# A helical minibinder against a Sphingomonas cavernae hemerythrin domain protein

A helical protein surface that mixes hydrocarbon with charged and polar groups poses a double problem. A partner has to cover the nonpolar parts closely, while compensating any polar group that it cuts off from water. Here that surface belonged to a hemerythrin domain-containing protein from Sphingomonas cavernae, and the partner was an 84-residue minibinder.

Target sequence: MGAASLRGISPGGEPASMSNLTILRAQHDELLRQAGILKGYIGLAAAPDTVELFRVRQSFANALIAHLAEEDWVLYPRLLKNNDPVIVDTAQAFVDEMGGLLDAFRSWSTRWTADSIRREWNEFCVETEGLLSALAIRIERENTQLYPLADRGDAIAA

Starting binder sequence: TAEEIAEALLEFLSPEFLPEFRRYRDDPWIFEFIAQNVAGYFPDDPEERKEIIEILEEKAEKIEDEEDREAYLKLLEILKEFLQ

The predicted pose of the binder on its target:
């Protein structure tokens, strides 16, 4: 399969790997943009308006969910079925590490309600900064390590 | 302020986001994560919680597409459990 050309490949499926990585990289840009907005709020000395902070958090969460779903539904199933064991092993390591990050975001959502944020603003800011930093590091690793292998794997496997 | 929170919650559950609910409804982790995020912003007052839930239930009844309605109702059931 000549993965270098997306036109003329089956319209229903597998060649979407090229447009999938384009989508994934765009989602990274949006996720970093949303993280930057949220980071601006956690730099404030006091908790902002409750509704304003909620909208910023939910916009970030929506971007995160959309990205994780795209990776879980499309990218990782494809990479884990690849014939190249380097690609499979790398993808598996990224999947394994993702579980811890997702657990941290779920704990974060549970811990930080409108009321607990107002009571413990500084703790919210510290924890949120840590999560956003961990996310940014993972995004960089996906961009520089995982996604290039996915590109090469498609070209080689063709 | 409860009204303001309800408005923000309804924006999250707007038609713009309904395709994402349909897409994710069979993924328990993603769907529960969505519900947990929403639950964390409900006020603590039980009467305000009840008012917000009633508004969301009324919105769900007006959804004509069966798949969209079922996904929304599934989300509401999970949300109500988190609010208990």

All structures and effects on binding were computed predictions, presumably reasonable but never measured. Each trial mutated the binder and compared the result with the reference, meaning the best design up to that point.

## Trial 1: p.Ala8Asn and p.Leu9Lys

In the binder's first helix, Ala8 lay against target Phe54 and Arg55, and Leu9 against Phe54. With Asn and Lys in their places, the design came out far behind in the prediction. It could not be placed reliably on the target. Polar groups probably made a poor cover for the aromatic ring, although either mutation could have been responsible.

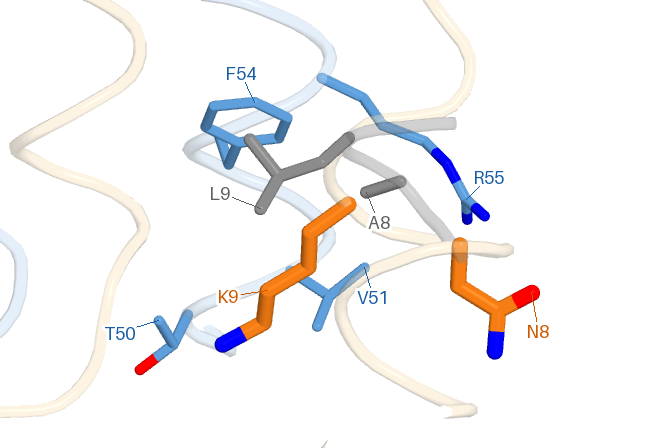
Mutations p.Ala8Asn and p.Leu9Lys, overlaid on the earlier pose near target Phe54 and Arg55, with old side chains gray, new ones orange and target residues blue. The close-ups each come from a single predicted structure, whose polar contacts are dashed; some don't hold up in repeat predictions, and the text doesn't count them.

## Trial 2: p.Glu32Gln

Binder Glu32, in helix 3, formed a salt bridge with target Arg106. Its neutral counterpart scored level with the reference and was not kept. Gln32 made no lasting contact, suggesting that the ion pair had contributed little, as is common where water competes for both charges.

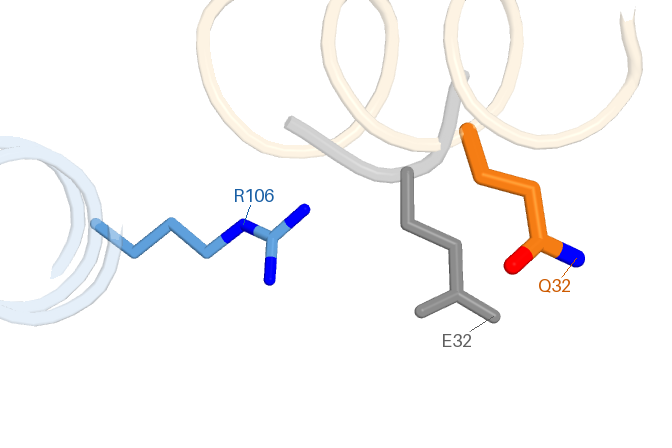
Mutation p.Glu32Gln beside target Arg106.

## Trial 3: p.Trp29Glu and p.Phe33Trp

Also in helix 3, Trp29 touched target Leu102, while Phe33 rested on Ile65, Phe105 and Arg106. The double mutant was about as good a predicted binder as the reference, which stayed. Glu29 lost its hold, whereas Trp33 exchanged Phe105 for target Leu64, Leu68 and Leu102. Binder Asp27 also reached target Trp73. The larger ring may have made up for the one removed.

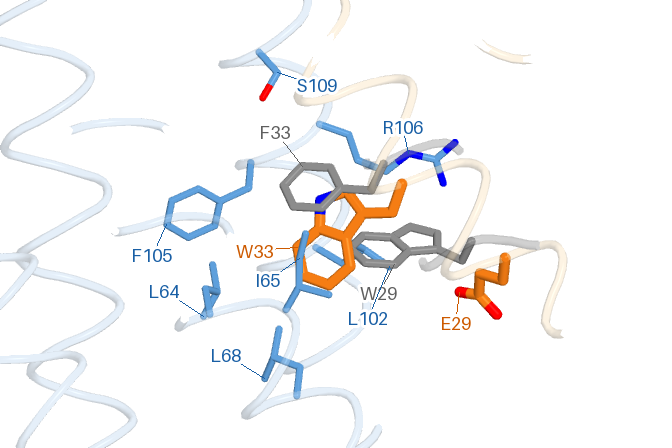
Mutations p.Phe33Trp and p.Trp29Glu with target Leu64, Ile65, Leu68, Leu102, Phe105 and Arg106.

## Trial 4: p.Phe82Ile

Phe82, in the binder's fifth helix, had no persistent contact with the target. The Ile variant came out ahead in the prediction and became the reference. Ile82 did not engage the target either, so the contacts left the gain unexplained.

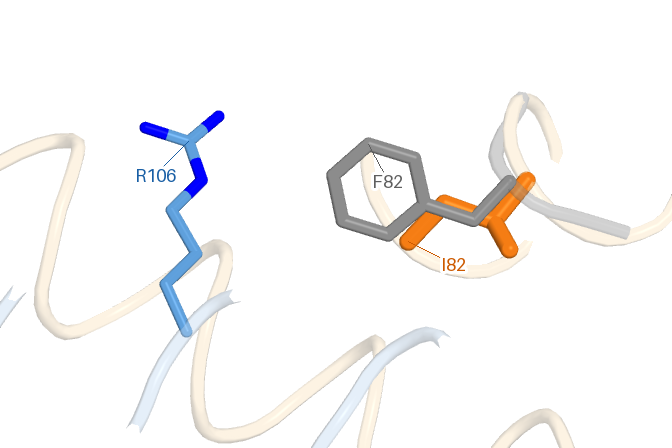
Mutation p.Phe82Ile, shown with target Arg106.

## Trial 5: p.Glu11Trp

Glu11 of helix 1 was paired with target Arg55 in a salt bridge. Substituting Trp gave a poorer predicted binder, and the mutation was dropped. The indole found no stable partner, though binder Phe17 now touched target Ser59. This ion pair may have mattered more than that of Glu32, or the bulky ring may itself have been unfavorable.

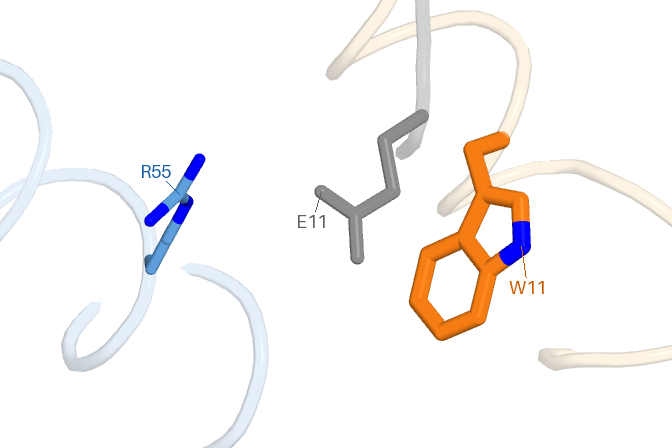
Mutation p.Glu11Trp beside target Arg55.

## Trial 6: p.Phe12Gln and p.Phe33Leu

Phe12 in helix 1 leaned on target Gln58, and Phe33 in helix 3 met target Leu64, Ile65, Phe105, Arg106 and Ser109. Replacing both rings produced a design that scored far above the reference and took its place.

Gln12 touched target Phe54 as well as Gln58, and Leu33 retained Ile65, Phe105 and Arg106. Binder Asn37 gained a hydrogen bond to target Gln58, while binder Trp29 left target Arg106. Smaller side chains may have let the helices seat better, but neither mutation could be credited alone.

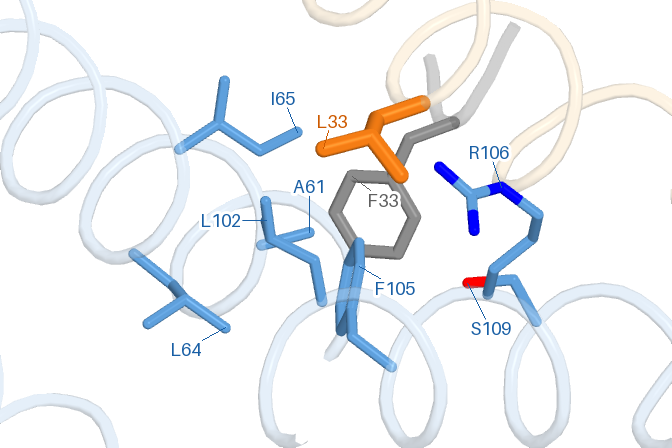
Mutation p.Phe33Leu among target Leu64, Ile65, Phe105, Arg106 and Ser109.

## Trial 7: p.Leu33Lys

Leu33 sat against target Ile65, Phe105 and Arg106. With Lys there, the design was a far poorer predicted binder and was discarded. Lys33 kept only its packing with Ile65 and brought a positive charge close to Arg106. Lost nonpolar contact and repulsion probably acted together, and relief of a like-charge approach between binder Asp27 and target Asp72 did not compensate.

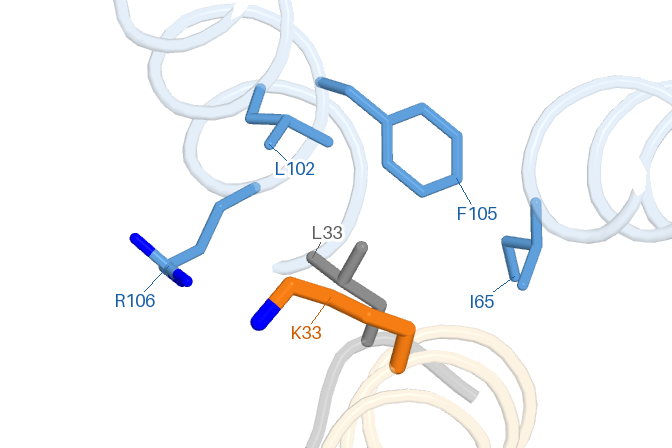
Mutation p.Leu33Lys with target Ile65, Phe105 and Arg106.

## Trial 8: p.Gln12Asn

Binder Gln12 lay against target Phe54 and Gln58. Shortening it by one methylene put the design far behind in the prediction, so Gln stayed. Asn12 only grazed target Phe54, Arg55 and Gln58, although binder Leu33 picked up target Leu102. Since the amide was preserved, reach seemed to be what Asn lacked.

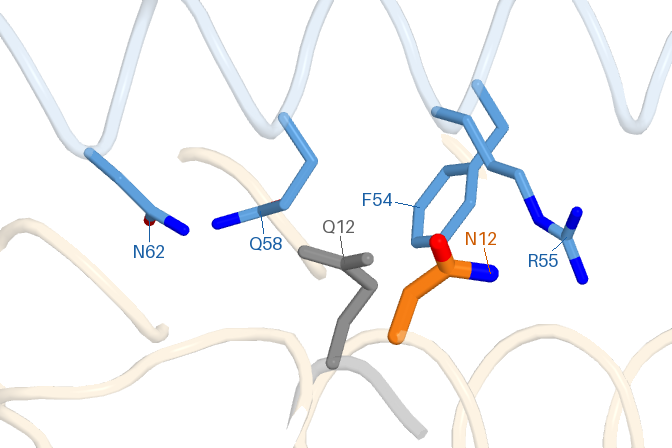
Mutation p.Gln12Asn near target Phe54, Arg55 and Gln58.

## Trial 9: p.Glu20Lys and p.Gly40Met

Glu20 in helix 2 brushed target Ala66, and Gly40 in helix 3 made a backbone-to-backbone hydrogen bond with target Ala114. The variant scored far below the reference and was set aside.

Lys20 formed a salt bridge with target Glu70, and Met40 contacted target Ser109 and Thr110. However, the backbone bond disappeared, as did the contact of binder Asn37 with target Phe105. A side chain at position 40 may have prevented the main chains from meeting, though Lys20 could have shared the blame.

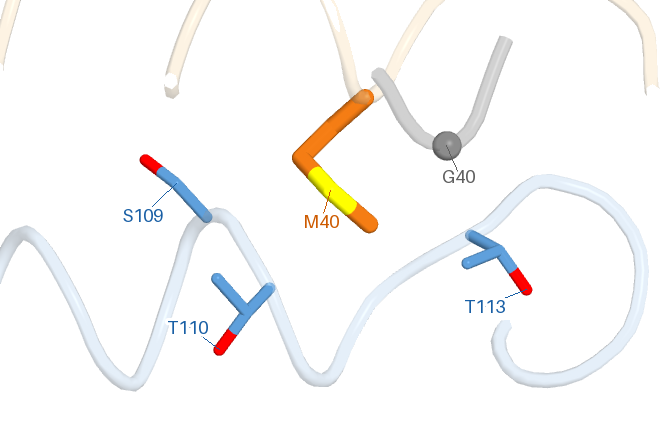
Mutation p.Gly40Met near target Ser109, Thr110 and Thr113.

## Trial 10: p.Glu4Leu and p.Ile34Trp

Glu4 in helix 1 made glancing contact with target Val51, while Ile34 in helix 3 nestled against target Ile65. This pair of mutations gave a far poorer predicted binder and was not retained. Both new residues kept the same partners, but binder Gly40 lost its bond to target Ala114. The bulk of Trp34 plausibly displaced helix 3, although it was not tested separately.

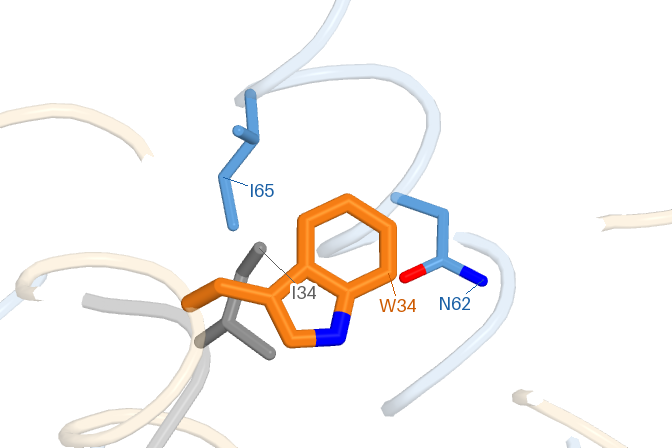
Mutation p.Ile34Trp with target Asn62 and Ile65.

## Trial 11: p.Arg23Asp and p.Asn37Thr

In the reference, Arg23 of helix 2 formed a salt bridge with target Glu70. Asn37 of helix 3 hydrogen-bonded to target Arg57, Gln58 and Ser109 and touched Phe105. The double mutant scored above the reference, and both mutations were carried forward.

Asp23 merely skimmed target Leu6. Thr37 kept the Gln58 bond and fitted against target Ala61 and Phe105. Binder Tyr41 left target Arg57 and bonded to the backbone of Phe54. A compact hydroxyl-bearing residue may have suited this partly nonpolar spot better than an amide, despite making fewer hydrogen bonds.

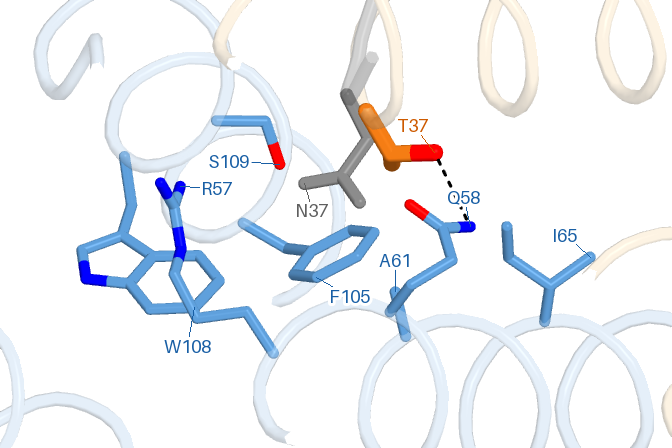
Mutation p.Asn37Thr among target Arg57, Gln58, Ala61, Phe105 and Ser109.

## Trial 12: p.Thr37Ser

Binder Thr37 bonded to target Gln58 and touched Ala61 and Phe105. Ser came out about even in the prediction, and Thr remained. Ser37 lost Ala61 but preserved the other interactions, while binder Tyr41 gained target Leu53 and Arg57. The small size and hydroxyl apparently mattered more than the methyl group.

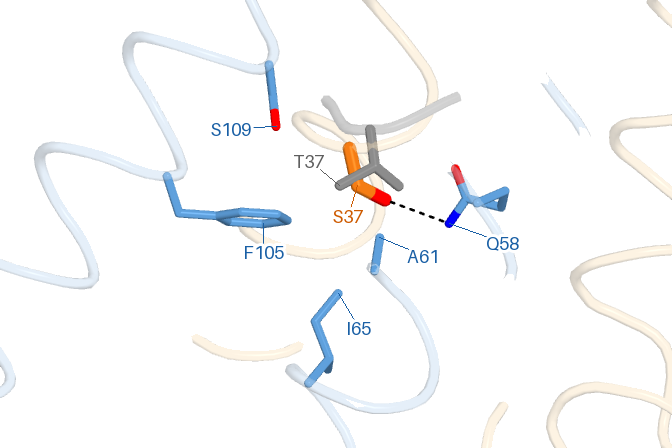
Mutation p.Thr37Ser with target Gln58, Ala61 and Phe105.

## Trial 13: p.Val38Tyr

Val38 in helix 3 lay just within reach of target Gln58. The Tyr variant scored below the reference and was dropped. Its ring contacted target Phe54 and Gln58, but binder Tyr41 shifted toward target Leu53 and Arg57 and lost its bond to the Phe54 backbone. Binder Gln36 also left target Thr110. The added bulk probably disturbed its neighbors.

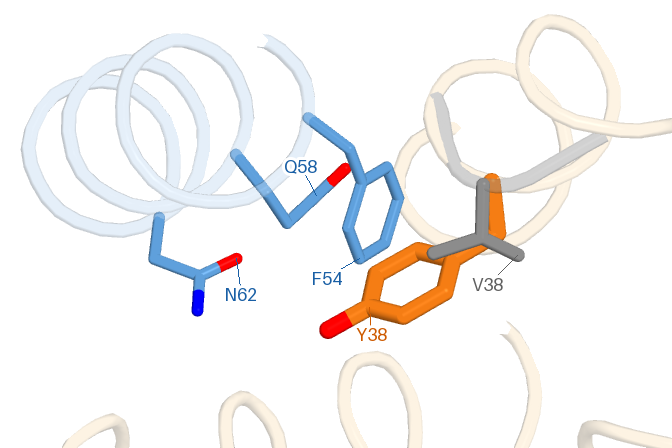
Mutation p.Val38Tyr near target Phe54 and Gln58.

## Trial 14: p.Asp26Asn and p.Leu33Val

Asp26 in helix 2 had no regular partner on the target, whereas Leu33 spanned target Ile65, Leu102, Phe105 and Arg106. The mutant fell far behind in the prediction, leaving the reference unchanged. Asn26 remained unengaged, and Val33 reached only Ile65 and Phe105. Val was probably too short for the patch, and it also favors helices less than Leu, but an effect of Asn26 could not be excluded.

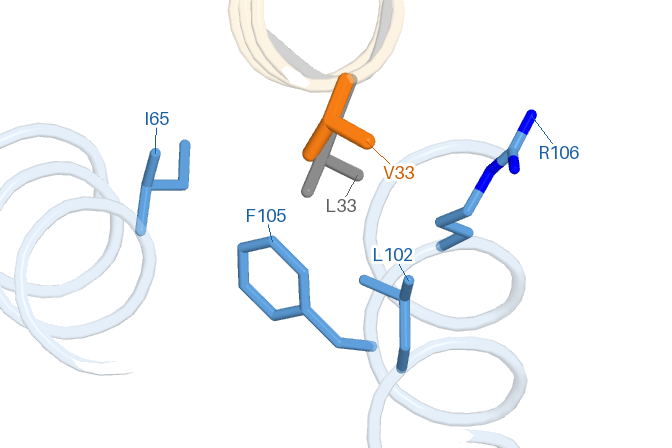
Mutation p.Leu33Val with target Ile65, Leu102, Phe105 and Arg106.

## Trial 15: p.Asp23Arg

Binder Asp23 had only a faint contact with target Leu6. Restoring Arg gave a design that scored about the same as the reference, so Asp stayed. Arg23 lay against target Trp73 without evident benefit. Because this reversal left Thr37 in place, it pointed to p.Asn37Thr as the source of the gain in trial 11.

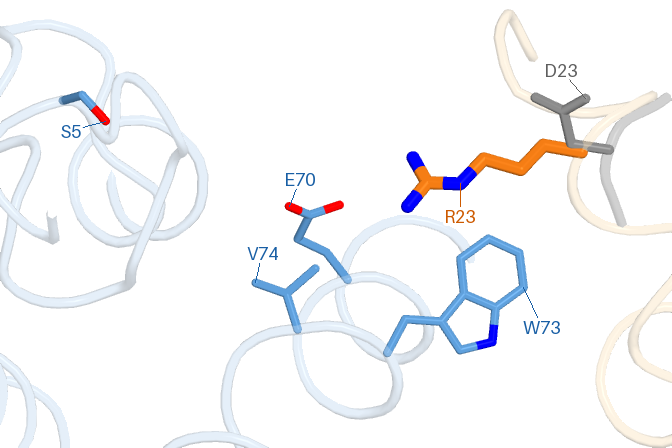
Mutation p.Asp23Arg near target Glu70 and Trp73.

## Trial 16: p.Leu18Gln and p.Gln36Leu

Leu18, in a binder loop, touched target Asn62. Gln36 in helix 3 hydrogen-bonded to target Arg106 and rested against it and Thr110. The exchange yielded a poorer predicted binder and was not adopted. Gln18 still met Asn62, while Leu36 contacted Arg106 and Ser109 but could not hydrogen-bond through its side chain. That loss was a plausible cause, though the mutations were not separated.

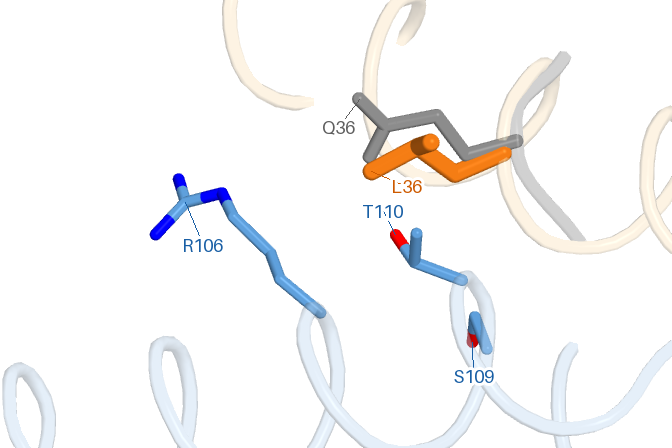
Mutation p.Gln36Leu beside target Arg106, Ser109 and Thr110.

## Trial 17: p.Tyr24Ile and p.Tyr41Thr

Tyr24 in helix 2 covered target Ala69 and Trp73. Tyr41 in helix 3 touched target Phe54 and bonded to its backbone. Without these rings the design came out behind in the prediction, and both tyrosines stayed.

Ile24 reached only Trp73, and Thr41 touched Phe54 without the hydrogen bond. New contacts elsewhere, including a bond from binder Asp44 to target Thr113, did not compensate. Either shorter residue may have lacked the necessary reach.

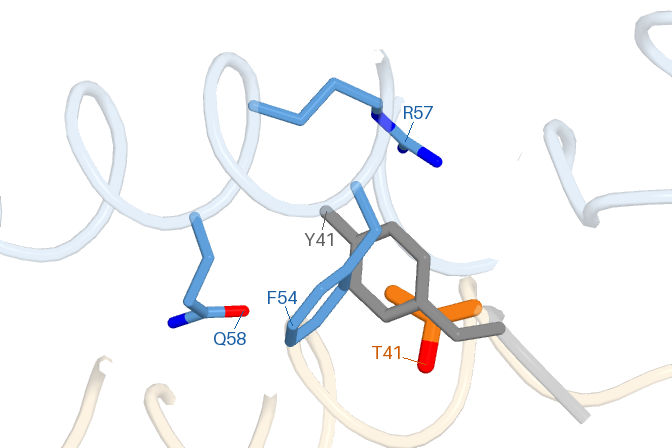
Mutation p.Tyr41Thr with target Phe54, Arg57 and Gln58.

## Trial 18: p.Tyr24Ala and p.Ile34Met

Binder Tyr24 bridged target Ala69 and Trp73, and binder Ile34 adjoined target Ile65. The variant scored below the reference and was not kept. Ala24 retained only Trp73, while Met34 still touched Ile65. Binder Leu18 and Gln36 lost target Asn62 and Thr110, respectively. Both replacements of Tyr24 had given up Ala69, suggesting a role for the ring, but each came with a second mutation.

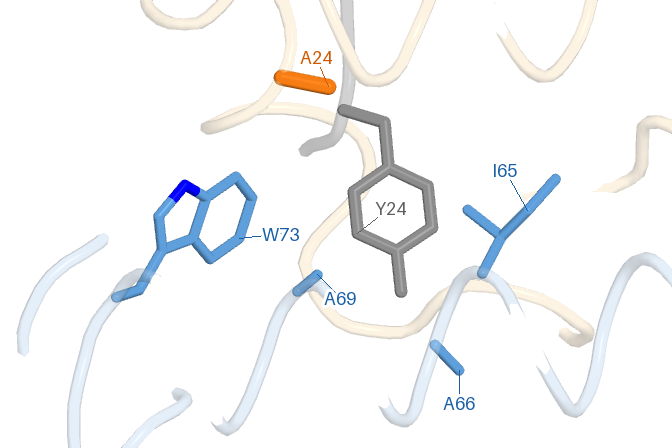
Mutation p.Tyr24Ala near target Ala69 and Trp73.

## The final design

The best design was that of trial 11, carrying p.Phe12Gln, p.Arg23Asp, p.Phe33Leu, p.Asn37Thr and p.Phe82Ile. It was a far better predicted binder than the starting design, and its interface was modelled with confidence.

Final binder sequence: TAEEIAEALLEQLSPEFLPEFRDYRDDPWIFELIAQTVAGYFPDDPEERKEIIEILEEKAEKIEDEEDREAYLKLLEILKEILQ

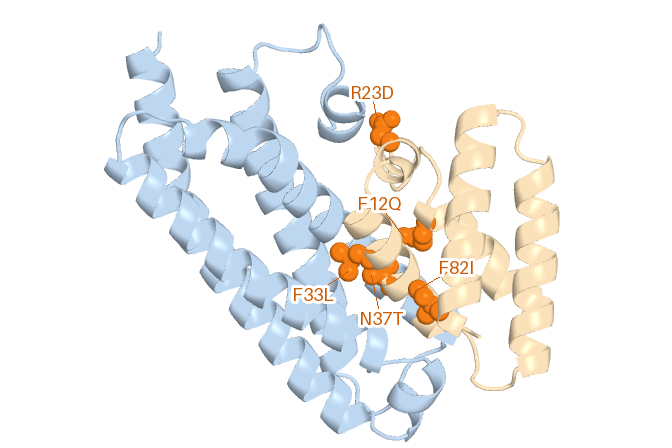
The whole final complex, with the target pale blue, the binder pale orange and side chains that differ from the start as orange spheres.

## What the predictions favored at this site

Binder helix 3 carried much of the interface. The predictions favored a nonpolar residue of sufficient reach at position 33, with Leu covering target Ile65, Leu102, Phe105 and Arg106. At position 37 they favored Thr or Ser, bonded to target Gln58. The best design also kept Ile34 against target Ile65, Gln36 bonded to Arg106, Gly40 bonded to Ala114 and Tyr41 at Phe54, although the evidence for these came from paired mutations.

In helix 1, Gln12 was strongly preferred to Asn, and in the final model it touched target Gln58 and hydrogen-bonded with Ser59 and Asn62. Binder Glu11 was best left paired with target Arg55, and positions 8 and 9 seemed to need nonpolar residues. In helix 2, Tyr24 appeared useful over target Ala69 and Trp73, whereas the charge at position 23, like that at 32 in helix 3, mattered little.

The predictions argued against a positive charge at position 33, shortening at 12 and bulky aromatics at 11 or 38. Less certainly, they disfavored Val at 33 and added bulk at 34 or 40, where larger residues coincided with loss of the backbone bond to target Ala114.